The binder, an antibody Fv, covered a surface of helices and connecting loops on an HTH-type transcriptional regulator from Verrucomicrobiota. A stretch rich in glycine and serine ran through this surface, with charged side chains around it. All structures and binding effects described here were computed, and none was measured.

Target sequence: MTAPNQPQQLASWEVAMIDSFVRAATLIGLPRSIGEIYGLLYCSPDPLTFDEIEARLGISRGSVSGGLKTLRQLGAVKLQYAPGSRKDHYVPELSMERLVRGFIADQFTPHLESSVERLDAIETELADEPDAARRQHASQRLNTLRTWRRRAEKLLPIVLAVLGGGRALLSKGEDSPANIV

Starting design: VH: QVQLQESGPGLVKPSETLSLTCTVSGGSISGYYLSWIRQPPGKGLEWIGYINHNRRTTYNPSLKSRVTISVDTAKNQFSLNLNSVTAADTAVYYCARYSSGDYDDSDEDYEVVVWGQGTPVTVSS VL: DIVMTQSPLSLPVTPGEPASMSCRSSQSVLQRIAAANYDWYLQKPGQSPQLLIYLDSHRASGVSDRFSGSGSGTNFTLKISRVEAEDVGVYYCMQDFDSVYTFGPGTKVDIK

This is the structural model for those sequences.
Amino acid sequence: MTAPNQPQQLASWEVAMIDSFVRAATLIGLPRSIGEIYGLLYCSPDPLTFDEIEARLGISRGSVSGGLKTLRQLGAVKLQYAPGSRKDHYVPELSMERLVRGFIADQFTPHLESSVERLDAIETELADEPDAARRQHASQRLNTLRTWRRRAEKLLPIVLAVLGGGRALLSKGEDSPANIV
Amino acid sequence: QVQLQESGPGLVKPSETLSLTCTVSGGSISGYYLSWIRQPPGKGLEWIGYINHNRRTTYNPSLKSRVTISVDTAKNQFSLNLNSVTAADTAVYYCARYSSGDYDDSDEDYEVVVWGQGTPVTVSS
Amino acid sequence: DIVMTQSPLSLPVTPGEPASMSCRSSQSVLQRIAAANYDWYLQKPGQSPQLLIYLDSHRASGVSDRFSGSGSGTNFTLKISRVEAEDVGVYYCMQDFDSVYTFGPGTKVDIK
């Protein structure tokens, strides 16, 4: 079952680890190859080249290229200098805060910012609705959407602080017995 | 020089299984991606699937319920089985061998992909 | 399911002049998070397809530097800087996304 020349087989624990990252990636709408590449890099004690990633995973050349491009755009993978080699070497970003921040900055923040303009456009269009009852109902729903948008903006920094390990809480020192109770 | 040659029956009855074999000469199938592609008469190319050096298979989602690709390293061959064929499966079938690894190989004979010559298959009663 | 389109479907050309063709993917908003890569193939009359460009912009071994690929997102372009008579045939783009390959319908290039 192995290739005749130096197959770089994945150990069973590596397969299980990579599968966990594949499941996480697909849950948040990313292709399987993203989870496979990040998971492989996560398992590896050494930086890997494009060729090593492709060989170990057995996914298409385009999936490796596109996946690394996406992972770098999200800040999930970094290049590392490799003395004596002209090939790029890749390592994973390990900080959960930086991973989530990168995903939010790439995927969420632009949509959240543009939503104000979309909501304003809807309000303008609503002025042309001739039925006063429909206009009032829609206006109330629009206000609900504006509230949801504001809450999302306020929750982002809190989520990032929690994922960053609650640095502000830890810098306050340590738990006192009175505070625990 | 690497050459790929498709072989199999040129006529298959509806509801039966289409079986094709690709024989590779002048090179190895080990360490490569081994693909099948088809082209219906007067139409464009359609990828069927591949099997890689890890024996991992990936298939076109529209065909995956009917397709199996397998490898025989001892014979330097790989094969396509397409179940439950209909007239829509009439096409020229190509096998192809894709290189794995880095594209910056300095070997001037490096070939990213080598195609077979294609074999026509008709599905008809 | 990803649908690929190519434009134009028929491209009459004059030798010595430049030519250009494009390829577009129907990837959904959710699928645009991840980058895809594109290959270009030429199928000359009566022949098997031959690879011209892979990974968006890399020329295959032995392919003339008259051919170049470029693009981003879901829209990619193949350019021929100076068309020659041997460039006649059907040009197919192919998207590689999450290890699933999808061919476009082809652009047929003929001499005017």

Residues are numbered sequentially along each chain, not by an antibody scheme.

In trial 1, heavy-chain Ser100→Gly outperformed the starting design in silico. This CDR-H3 position only grazed target Glu54 and Arg61 before the swap, and those residues plus Phe50 afterwards. The contacts did not explain the gain, though glycine may have let the loop settle more easily. The swap was kept.

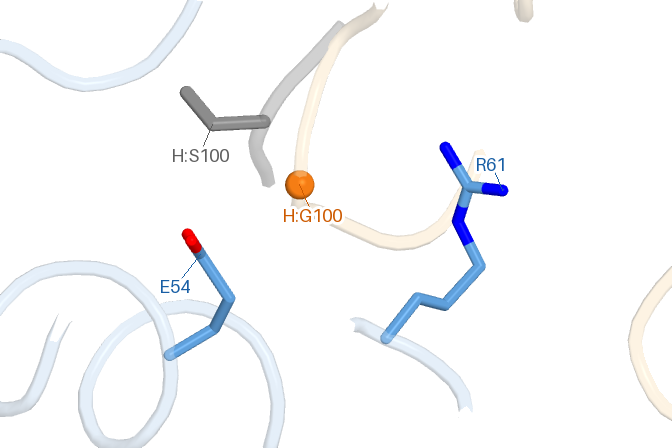
Heavy-chain Ser100→Gly beside target Glu54 and Arg61, with the old side chain gray, the new one orange and target residues blue. The close-ups each come from a single predicted structure, whose polar contacts are dashed; some don't hold up in repeat predictions, and the text doesn't count them.

Trial 2 combined heavy-chain His53→Arg and Tyr103→Asp with light-chain Ala35→Phe and Ser99→Asn, and computed binding went up. In the heavy chain, Arg53 turned a hydrogen bond with target Glu54 into a salt bridge, while position 103 made no steady contact either way. Light-chain Phe35, in CDR-L1, extended alanine's packing on target Gly66 and Lys69 along the helix to Thr70 and Gln73. Light-chain Asn99 gave up some hydrogen bonding to target Ser60 and Ser63 but rested against Ile59. No swap could be credited alone, and all four were carried forward.

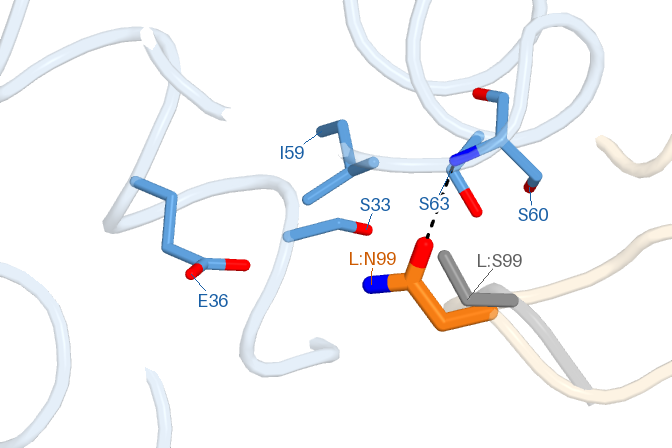
Light-chain Ser99→Asn near target Ile59, Ser60 and Ser63.

With heavy-chain Gly100→Glu and light-chain Phe97→Arg, Asn99→Ser and Tyr101→His, trial 3 underperformed the best design so far by a wide margin in silico. The variant could not be placed reliably, so its contacts were unknown. It had lost the CDR-L3 rings that lay against target Pro31 and Ser60, which was one possible cause.

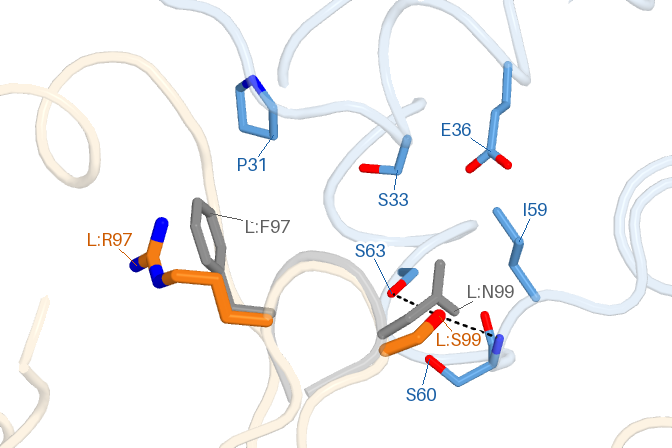
Light-chain Asn99→Ser and Phe97→Arg with target Pro31, Ile59, Ser60 and Ser63.

Trial 4 made the single swap light-chain Asp96→Glu, and computed binding went down sharply. The aspartate had hydrogen-bonded to target Ser60 and the backbone of Gly62, whereas glutamate gave no dependable complex. Since the charge was unchanged, the extra methylene probably spoiled a close fit.

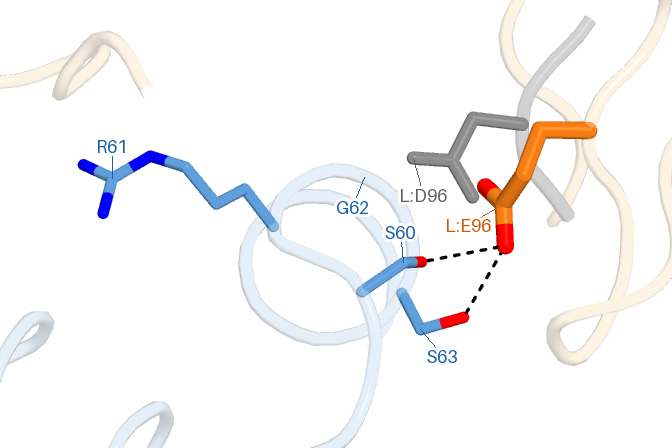
Light-chain Asp96→Glu next to target Ser60, Arg61, Gly62 and Ser63.

Heavy-chain Tyr98→Arg and Asp102→Ala joined light-chain Asp56→Tyr and Asp98→Lys in trial 5, which greatly underperformed in silico. Light-chain Asp56 had formed a salt bridge with target Lys69, and light-chain Asp98 had hydrogen-bonded to the backbone of target Arg32 and Ser33. Aspartate suits the exposed amides at such a helix start, and lysine does not. That explanation remained an inference, because the variant's position on the target was uncertain.

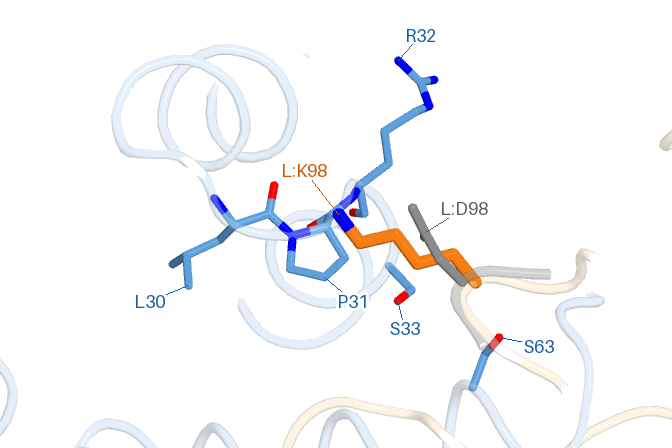
Light-chain Asp98→Lys with target Pro31, Arg32, Ser33 and Ser63.

Trial 6 paired heavy-chain Asp105→Leu with light-chain Tyr101→Thr, and computed binding fell steeply. The aspartate had only brushed target Arg86, while the tyrosine had leaned on Ser60. No trustworthy pose emerged. As in trial 3, losing the tyrosine may have mattered, but neither trial isolated it.

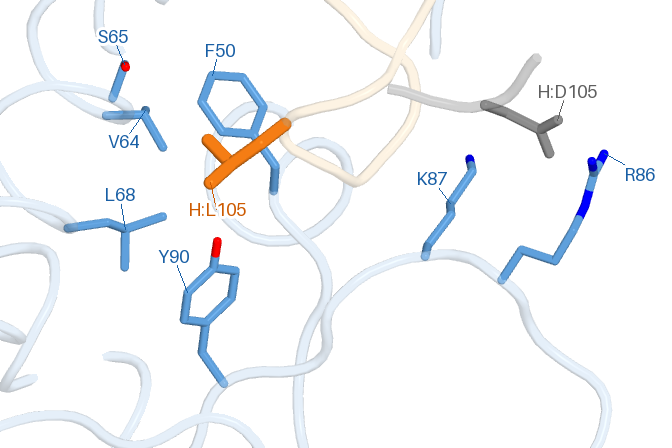
Heavy-chain Asp105→Leu shown with target Phe50, Arg86 and Lys87.

In trial 7, the heavy-chain swaps Tyr32→Trp, Asn54→His, Arg97→Leu and Gly100→Ala together underperformed in silico. Contacts actually grew near the target's N-terminus: the new tryptophan reached Pro4, the histidine Pro7 and Gln8, and the alanine's backbone Asn5. Heavy-chain position 97 had no steady contact before or after, and light-chain Tyr54 lost touch with target Arg61. These changes did not clearly explain the decline, which might have reflected an altered CDR-H3 shape.

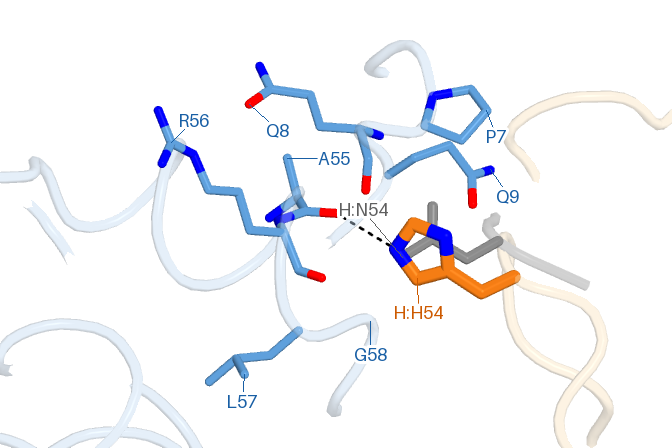
Heavy-chain Asn54→His among target Pro7, Gln8, Ala55 and Arg56.

Trial 8 introduced heavy-chain Gly100→Ser and Asp104→Ser with light-chain Phe35→Ala and Asn99→Asp, and computed binding went down a long way. Light-chain Ala35 no longer packed against target Thr70 and Gln73, although light-chain Asp99 kept the asparagine's contacts. Heavy-chain Ser104 removed a like-charge approach to target Asp51 but loosened contact with Lys87. CDR-H2 also lost hydrogen bonds to the target backbone at Ala55 and Leu57. Undoing the glycine from trial 1 plausibly contributed.

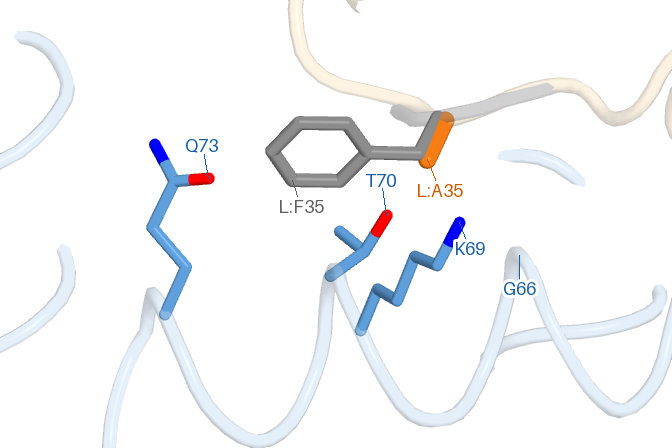
Light-chain Phe35→Ala facing target Gly66, Lys69, Thr70 and Gln73.

Light-chain Phe35→Ser and Asp96→Ser, tested in trial 9, underperformed heavily in silico. The pair removed both the ring lying along the target helix and the carboxylate beside target Ser60 and Gly62. The modelled complex was too uncertain to read, and the cost could not be divided between the swaps.

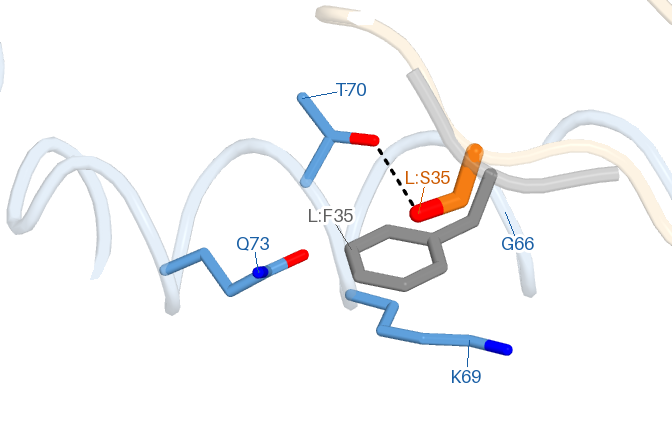
Light-chain Phe35→Ser beside target Gly66, Lys69, Thr70 and Gln73.

After heavy-chain Asp109→His in trial 10, computed binding went down. The aspartate had made no lasting contact, whereas histidine touched target Phe50 and hydrogen-bonded to Arg61. However, heavy-chain Glu111 and light-chain Tyr54 stopped packing against that arginine. Disturbing its partners, or removing negative charge near it, may have outweighed the new contacts.

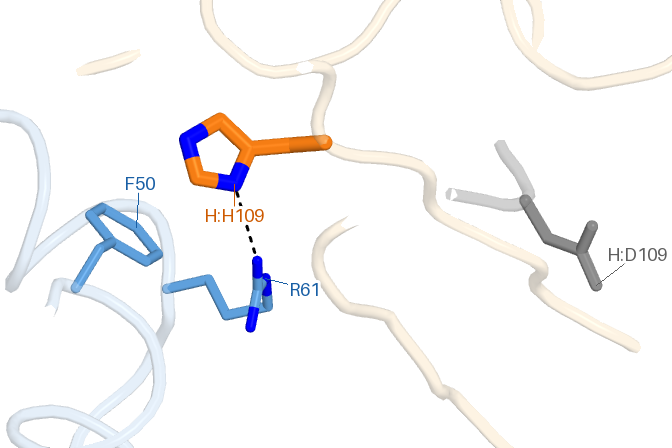
Heavy-chain Asp109→His with target Phe50 and Arg61.

Trial 11, heavy-chain Asn52→Ala with Asp102→Ser, outperformed the best design so far in silico. The alanine stayed against target Gly58 without the asparagine's hydrogen bond. The serine stayed against target Phe50 but lost a backbone hydrogen bond to Asp51. Elsewhere, heavy-chain Arg53 gained contact with target Pro7, and heavy-chain Asp105 with target Arg86. Removing a negative charge near target Asp51 may have helped, though neither swap was tested alone. Both were kept.

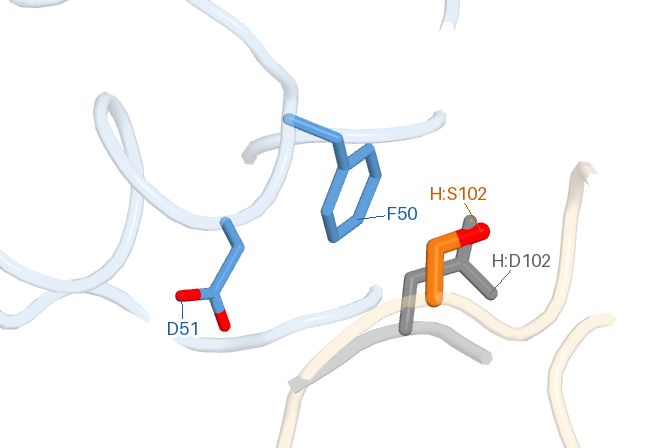
Heavy-chain Asp102→Ser next to target Phe50 and Asp51.

Heavy-chain Ala52→Val in trial 12 sent computed binding far down. Alanine had sat against target Gly58, and valine yielded no reliable arrangement. Because the larger asparagine had been accommodated here, the likely trouble was valine's branching close to the backbone rather than size alone.

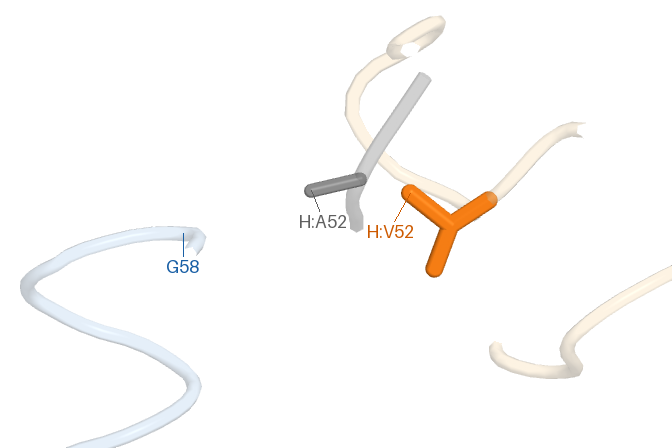
Heavy-chain Ala52→Val opposite target Gly58.

Trial 13 tried light-chain Asn37→Thr, and computed binding stayed about level. Threonine kept the packing on target Gly62 but lost the hydrogen bond to the Gly66 backbone. That bond was apparently dispensable, or was offset by a new one from light-chain Asn99 to target Ser60. The swap was not retained.

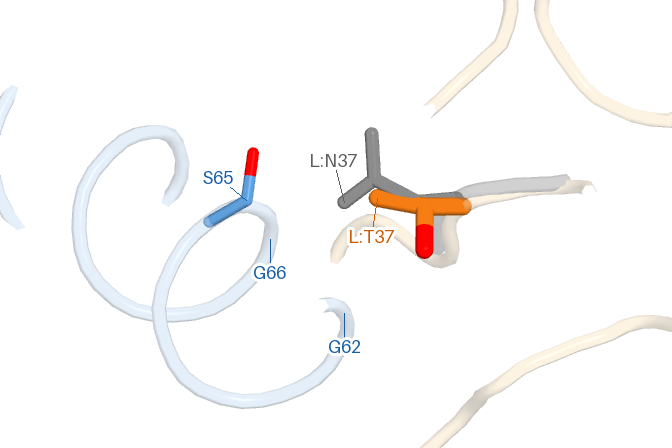
Light-chain Asn37→Thr near target Gly62, Ser65 and Gly66.

In trial 14, heavy-chain Arg53→Gln, Gly100→Ser and Ser102→Asp plus light-chain Phe35→Ala underperformed in silico. Glutamine lost the arginine's contact with target Pro7 and its salt bridge, by then with Asp51, while the restored aspartate put a like charge near that same acid. Heavy-chain position 100 remained in marginal contact, and light-chain Ala35 gave up packing on target Lys69, Thr70 and Gln73. Any of these swaps could have contributed.

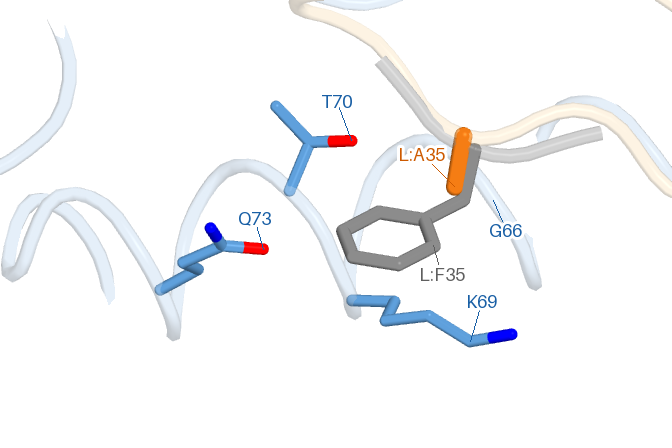
Light-chain Phe35→Ala alongside target Gly66, Lys69, Thr70 and Gln73.

The best design overall came from trial 11 and far outperformed the start in silico, with a confidently predicted interface. It carried heavy-chain Asn52→Ala, His53→Arg, Ser100→Gly, Asp102→Ser and Tyr103→Asp, and light-chain Ala35→Phe and Ser99→Asn.

Final design: VH: QVQLQESGPGLVKPSETLSLTCTVSGGSISGYYLSWIRQPPGKGLEWIGYIARNRRTTYNPSLKSRVTISVDTAKNQFSLNLNSVTAADTAVYYCARYSGGSDDDSDEDYEVVVWGQGTPVTVSS VL: DIVMTQSPLSLPVTPGEPASMSCRSSQSVLQRIAFANYDWYLQKPGQSPQLLIYLDSHRASGVSDRFSGSGSGTNFTLKISRVEAEDVGVYYCMQDFDNVYTFGPGTKVDIK

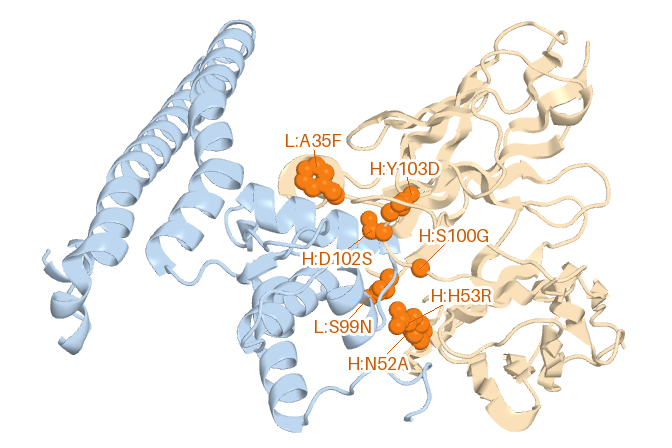
The whole final complex, with the target pale blue, the binder pale orange and side chains that differ from the start as orange spheres.

The predictions favored a close fit around target Gly58 to Ser63. In the light chain, that meant a short acid at 96 beside target Ser60 and Gly62, while either asparagine or threonine served at 37. Evidence from combined swaps also pointed to light-chain aspartate at 98 against the helix start, and to aromatic rings at 35, 97 and 101 over the target's Gly66 to Gln73 helix face, Pro31 and Ser60, respectively.

In the heavy chain, the predictions favored glycine at 100 and, less directly, alanine at 52, a positive side chain at 53 and a small neutral one at 102 near target Asp51 and Glu54. Heavy-chain Arg56 and Glu111, never varied, supplied salt bridges to target Glu36 and Arg61. The predictions argued against lengthening light-chain Asp96, putting valine at heavy-chain 52, and gaining new contacts at the expense of the existing packing around target Arg61.